A nanobody against the putative L,D-transpeptidase YkuD

The nanobody covers a patch of loops and short stretches of strand on YkuD, a putative L,D-transpeptidase from Bacillota. This surface combines aromatic rings, prolines and glycines with polar and positively charged side chains.

Target sequence: MYLSPYIYSFLPLLRSPASYSITINVAARQLTLFKDGKVFKSYPVAVGKPSTPTPRGNFTIINKAVNPGGPFGARWLGLSKKGYGIHGTNNPSSIGKAVSNGCIRLHNPNVIELYNLVPIGTPVRIV

Starting nanobody: QLQLVESGGGLVQPGGSLRLSCEASGFTFSDLPFGWYRQAPGKQRELVAFINFRGSTEYADSVKGRFTISRDNAKNTVYLQMNSLRPEDTAIYYCAAYDLGSPTFQIYWGKGTPVTVSS

Numbering is sequential along each chain, without an antibody scheme. Initially, the nanobody's CDR3 loop covers target Ala65, Pro68, Phe72 and Trp76, CDR2 reaches target Tyr84, Asn101 and Arg105, and CDR1 meets target Lys82. All structures and binding effects are computed, not measured, and may be mistaken. Each step mutates the parent, the best design so far, and residues belong to the nanobody unless marked as the target's.

The first step combines Pro33→Asp and Ser56→Asp, and predicted affinity rises. Asp33 grazes target Phe72, whereas proline had no steady contact. Asp56 stays against target Asn101 but loses serine's hydrogen bond. These contacts do not explain the gain, although added negative charge may suit the basic residues nearby. Both mutations are carried forward.

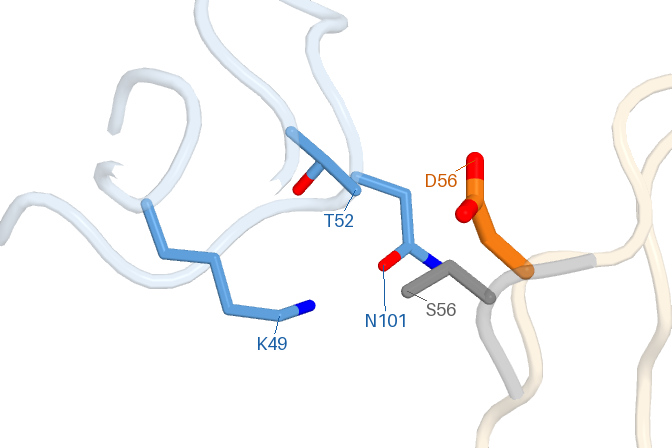
Ser56→Asp, with the old side chain gray, the new one orange, and target Lys49, Thr52 and Asn101 blue. The close-ups each come from a single predicted structure, whose polar contacts are dashed; the text goes by what most predictions agree on, which may be fewer bonds.

With Glu58→His and Leu100→Val, predicted affinity falls sharply. In the parent, Glu58 hydrogen-bonds to target Asn101 and forms a salt bridge with target Arg105, while Leu100 rests against target Phe72 and Trp76. The variant cannot be placed reliably, so its contacts are unknown.

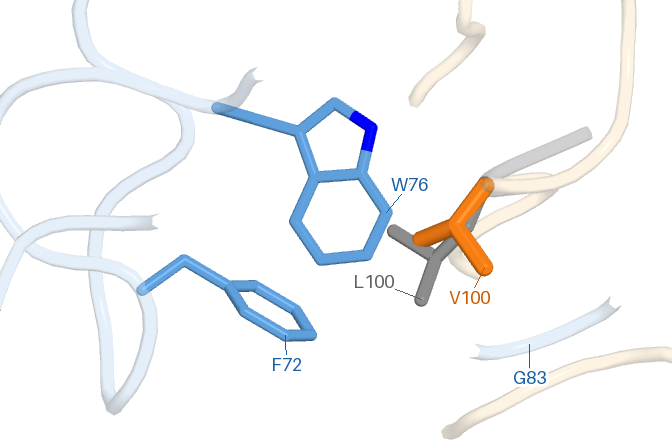
Leu100→Val beside target Phe72, Trp76 and Gly83.

Asp31→Gln, Arg54→Tyr and Phe105→Met together bring a steep fall in predicted affinity. Gln31 loses the salt bridge to target Lys82. Tyr54 exchanges arginine's hydrogen bonds to target Tyr84 and Asn101 for bonding to the backbone of target Lys82. Met105 keeps phenylalanine's partners, making the polar losses the likelier cause.

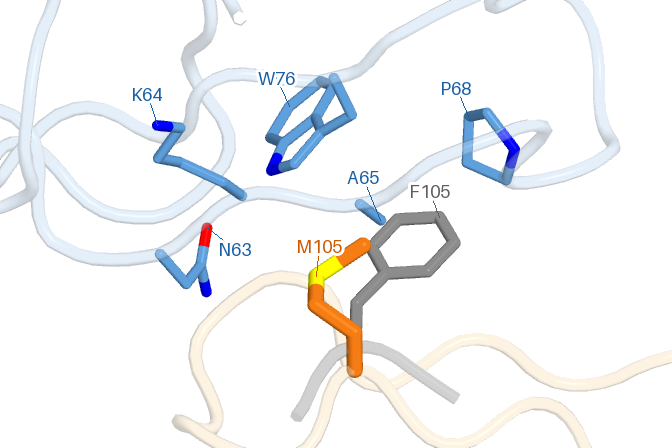
Phe105→Met beside target Ala65, Pro68 and Trp76.

Next come Thr57→Ser and Leu100→His, and predicted affinity falls. Ser57 gives up only a marginal contact with target Asn101. His100 still meets target Phe72 and Trp76 and adds target Gly83, but its polar ring may fit this aromatic surface less well than leucine.

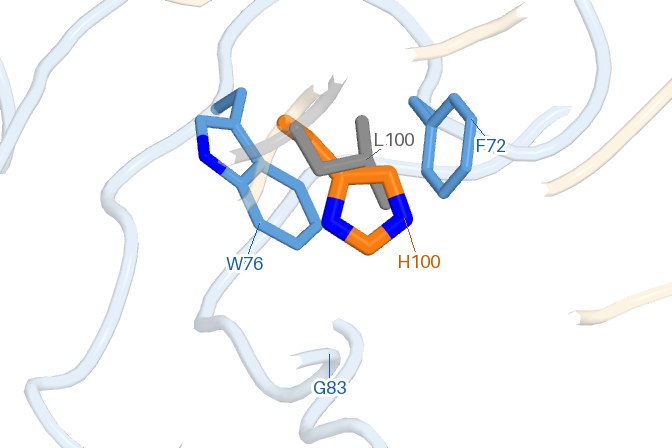
Leu100→His with target Phe72, Trp76 and Gly83.

When Asp31→Gln, Arg54→Leu, Tyr98→Phe and Ser102→Gln are combined, predicted affinity falls sharply. No dependable model of the complex emerges. Chemically, Gln31 cannot keep the salt bridge to target Lys82, nor Leu54 arginine's side-chain hydrogen bonds, but neither effect is isolated.

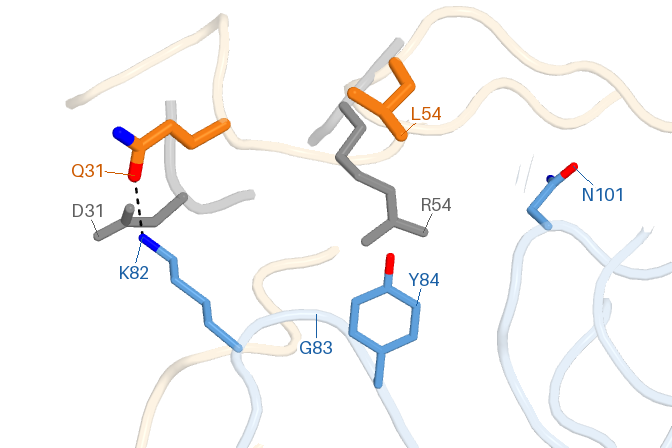
Arg54→Leu and Asp31→Gln near target Lys82, Tyr84 and Asn101.

Phe53→Tyr and Phe105→Tyr leave predicted affinity about the same. The tyrosines add hydrogen bonds to the target backbone at Lys82 and Pro68, respectively, while Tyr98 loses its packing against target Phe72. The new bonds may only repay the cost of taking hydroxyl groups out of water. The parent is retained.

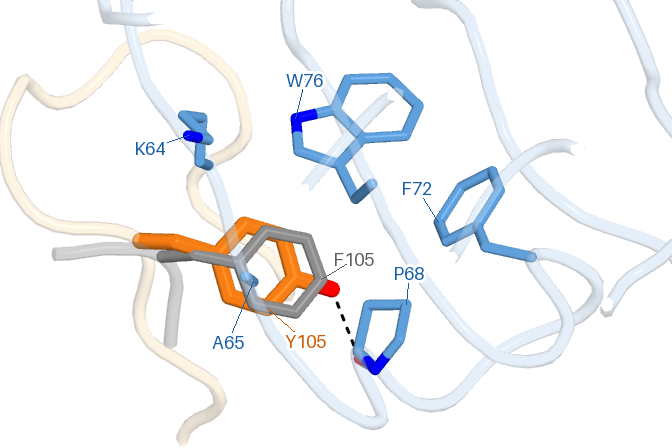
Phe105→Tyr among target Ala65, Pro68, Phe72 and Trp76.

After Arg54→Glu and Ser102→His, predicted affinity falls. Glu54 merely brushes target Tyr84 and Asn101, to which arginine was hydrogen-bonded, and Glu58 also loses its bond to target Asn101. His102 preserves the backbone hydrogen bond to target Asn63, which points toward the charge reversal at position 54.

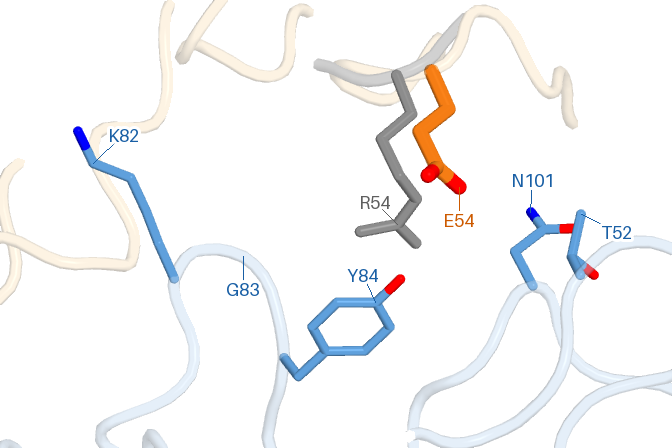
Arg54→Glu near target Thr52, Tyr84 and Asn101.

The combination of Asp56→Gln, Ser102→Leu, Phe105→Val and Ile107→Met leaves predicted affinity essentially unchanged. Val105 keeps target Ala65 but trades target Pro68 and Trp76 for Asn63, and position 107 shifts from target Pro68 to Gly69. Arg54 and Glu58 lose hydrogen bonds, perhaps offset by new packing of Phe50 and Tyr98 against target Gly70 and Gly69. None of these mutations is kept.

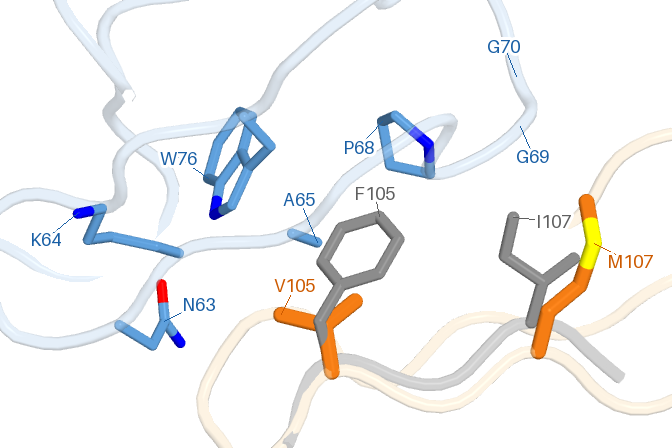
Phe105→Val and Ile107→Met with target Asn63, Ala65, Pro68, Gly69 and Trp76.

With Phe53→Leu, Leu100→Thr and Phe105→Met, predicted affinity rises sharply. Leu53 still lies against target Lys82 and Gly83, and Thr100 retains leucine's contacts. Met105 additionally reaches target Phe72, and Arg54 gains a hydrogen bond to the backbone of target Gly83. Smaller side chains at 53 and 100 may let the loops settle more closely, though the credit cannot be divided. This variant becomes the parent.

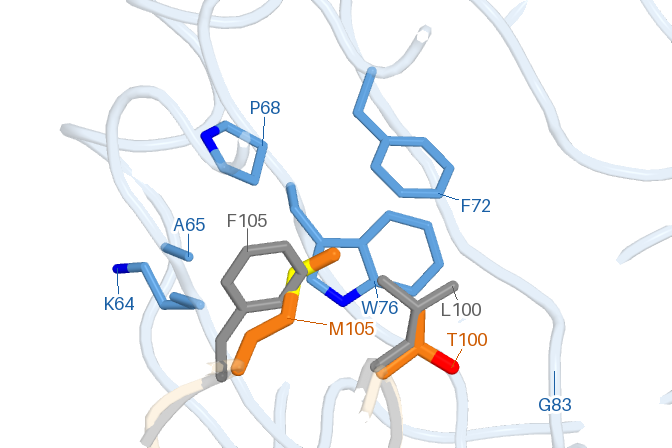
Phe105→Met and Leu100→Thr among target Ala65, Pro68, Phe72 and Trp76.

Phe50→Ala, Leu53→Tyr, Arg54→Thr and Thr100→Leu follow, and predicted affinity falls steeply. The binding geometry is too uncertain to interpret. Plausibly, alanine cannot replace the ring that covered target Pro71 and Phe72, and Thr54 is too short to reach arginine's partners.

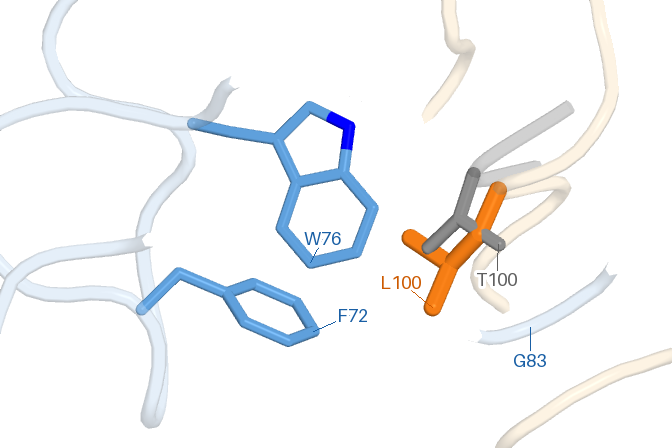
Thr100→Leu beside target Phe72, Trp76 and Gly83.

On introducing Ser102→Gly, Thr104→Ile, Met105→Phe and Ile107→Arg, predicted affinity rises. Gly102 keeps the backbone bond to target Asn63, and Phe105 has methionine's partners. Ile104 and Arg107 touch the target only lightly, as their predecessors did, while Glu58 loses its bonds to target Asn101 and Arg105. The contacts leave the gain unexplained. All four mutations pass into the parent.

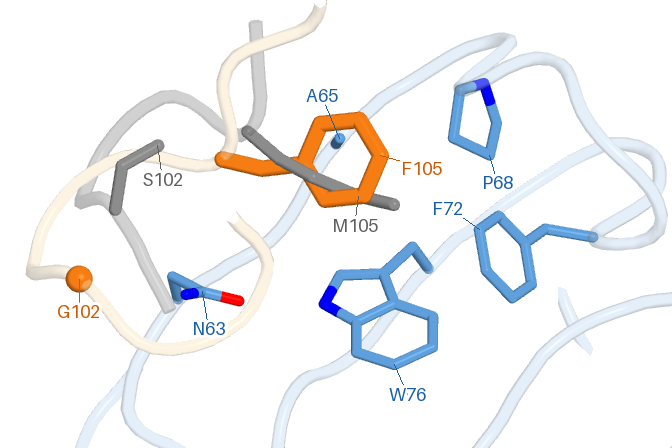
Met105→Phe and Ser102→Gly with target Asn63, Ala65, Pro68, Phe72 and Trp76.

Arg54→Ser, Tyr98→Asp and Thr100→Glu produce a large fall in predicted affinity. Ser54 has no lasting target contact, and Asp98 loses tyrosine's packing and hydrogen bond at target Gly70. Glu100 keeps target Trp76 but leaves Phe72. Beyond these losses, carboxylates are probably costly beside so nonpolar a surface.

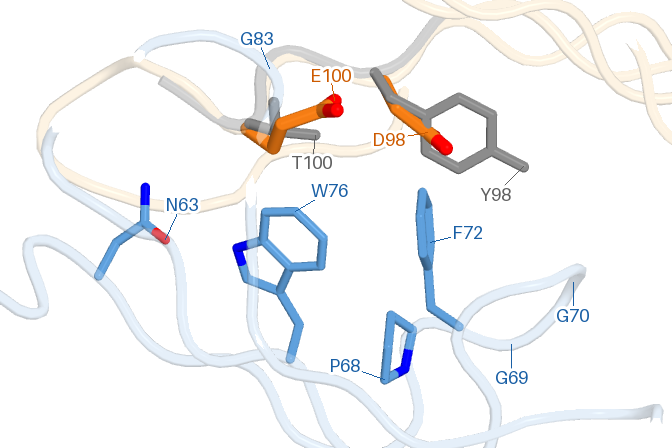
Thr100→Glu and Tyr98→Asp near target Gly70, Phe72 and Trp76.

Under Asp31→Gln, Thr57→His, Thr100→Val and Arg107→Tyr, predicted affinity falls. The salt bridge to target Lys82 disappears, as does the backbone bond from position 100 to target Asn63, while His57 remains peripheral. Tyr107 gains a hydrogen bond to the backbone of target Asn67 and Glu58 recovers its polar contacts, apparently without making up the difference.

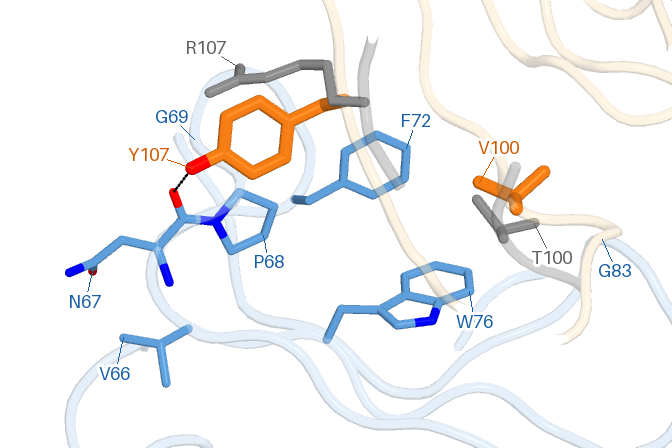
Thr100→Val and Arg107→Tyr with target Asn67, Pro68, Phe72 and Trp76.

The next step pairs Leu53→Asn with Glu58→Pro, and predicted affinity falls sharply. Asn53 abandons leucine's packing against target Lys82 and Gly83. Pro58 still meets target Pro71, but Arg54 loses its hydrogen bond to target Tyr84. Lost nonpolar contact and a backbone constrained by proline could both contribute.

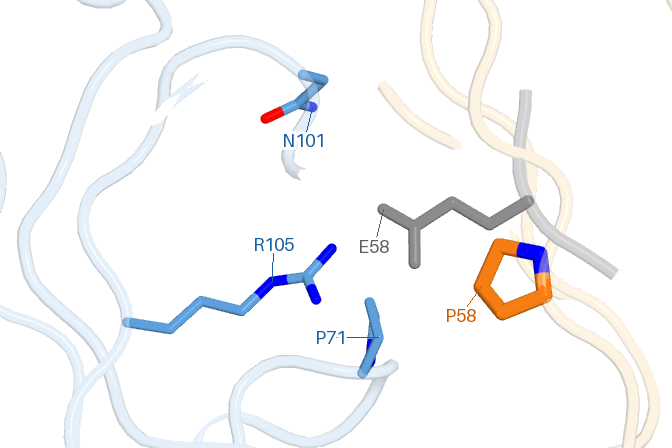
Glu58→Pro beside target Pro71, Asn101 and Arg105.

With Asp56→Gly and Arg107→Ser, predicted affinity holds roughly steady, and the parent stays. Gly56 only skims target Asn101, and Ser107 loses arginine's faint contacts. Meanwhile, the Thr57 backbone bonds to target Asn101 and Glu58 pairs with target Arg105. The removed side chains may matter little, or these gains may compensate.

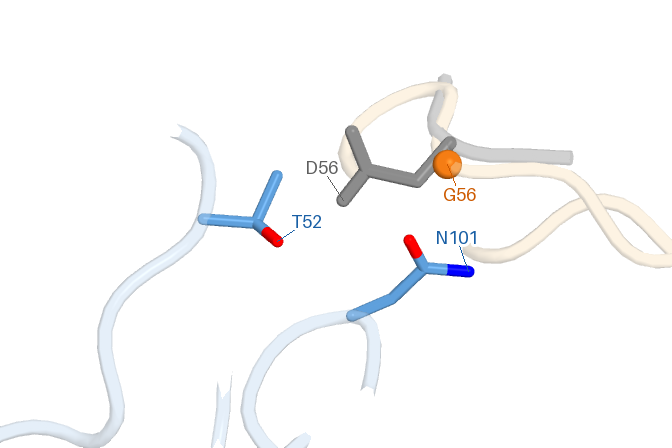
Asp56→Gly near target Thr52 and Asn101.

Arg54→Asn and Arg107→Leu make predicted affinity fall. Asn54 scarcely reaches target Tyr84, whereas arginine lay against it and hydrogen-bonded to it and to the target backbone at Gly83 and Asn101. Position 107 remains marginal, so the shorter reach at 54 is the likelier explanation.

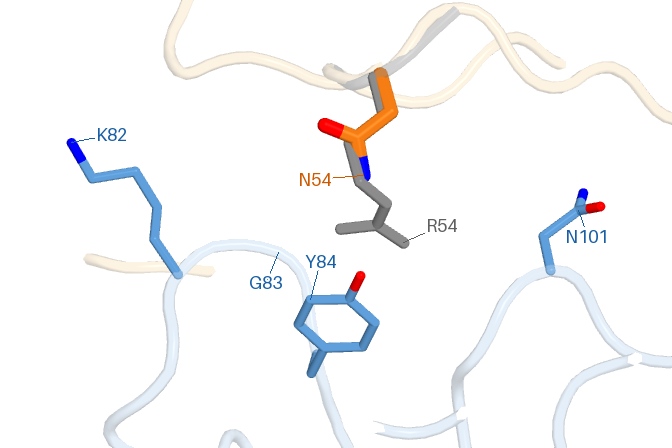
Arg54→Asn with target Gly83, Tyr84 and Asn101.

For Arg54→Val with Arg107→Asn, the fall in predicted affinity is large. Val54 makes no persistent contact, although Asn107 gains a hydrogen bond to the backbone of target Pro68. A short, nonpolar side chain presumably cannot stand in for arginine's long reach and hydrogen-bond donors.

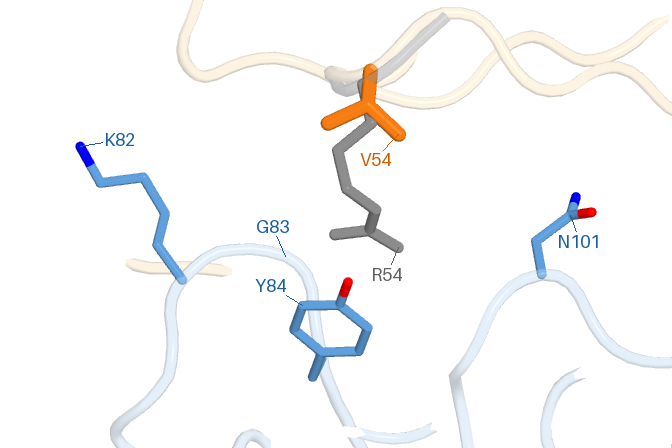
Arg54→Val with target Gly83, Tyr84 and Asn101.

When Thr57→Ser, Tyr98→Pro, Gly101→Ala and Pro103→Gly are made together, predicted affinity falls steeply. No trustworthy placement is obtained. In the parent, Tyr98 engages target Gly70, while the other three make only glancing contacts. Removing that ring and redistributing proline and glycine may reshape CDR3.

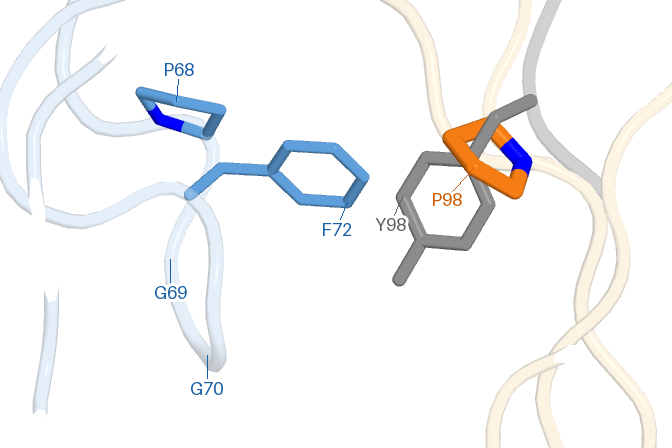
Tyr98→Pro beside target Pro68, Gly69, Gly70 and Phe72.

The best design overall is the parent formed in the eleventh step. It carries Pro33→Asp, Phe53→Leu, Ser56→Asp, Leu100→Thr, Ser102→Gly, Thr104→Ile and Ile107→Arg, with Phe105 restored. Its predicted affinity is far above that of the start, and its interface is modelled with confidence.

Final nanobody: QLQLVESGGGLVQPGGSLRLSCEASGFTFSDLDFGWYRQAPGKQRELVAFINLRGDTEYADSVKGRFTISRDNAKNTVYLQMNSLRPEDTAIYYCAAYDTGGPIFQRYWGKGTPVTVSS

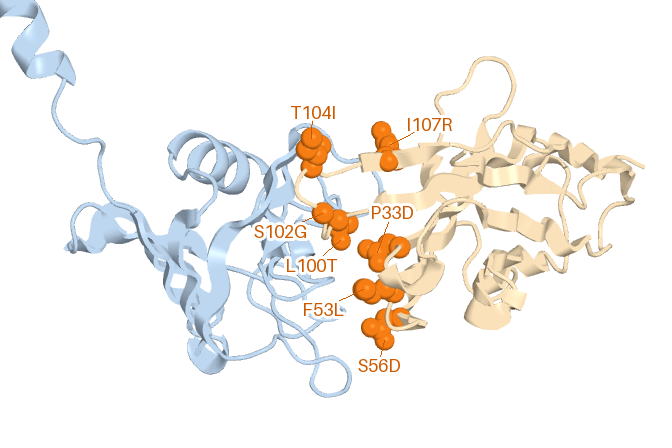
The whole final complex, with the target pale blue, the nanobody pale orange and side chains that differ from the start as orange spheres.

The predictions favor a binder that covers the target's aromatic and proline-rich surface while hydrogen-bonding to the exposed backbone around it. In CDR3, this means a large, mostly nonpolar residue such as phenylalanine or methionine at 105, compact threonine at 100 against target Phe72 and Trp76, and tyrosine at 98 over target Gly70. The backbone at 100 and 102 bonds to target Asn63, and at 102 it does so with varied side chains. Tyr37, Leu47 and Phe50 complete the cover of target Gly70 to Phe72.

Elsewhere, the predictions favor Asp31 opposite target Lys82, a hydrophobic residue such as leucine at 53 and, most consistently, Arg54 bridging target Gly83, Tyr84 and Asn101. Every variant lacking that arginine has lower predicted affinity, though each also carries other mutations. Positions 56 and 107 appear more permissive, and the salt bridge from Glu58 seems dispensable. The changes to avoid, on this computed evidence, are replacing Arg54, neutralizing Asp31, placing acids at 98 and 100, and introducing proline at 58 or 98.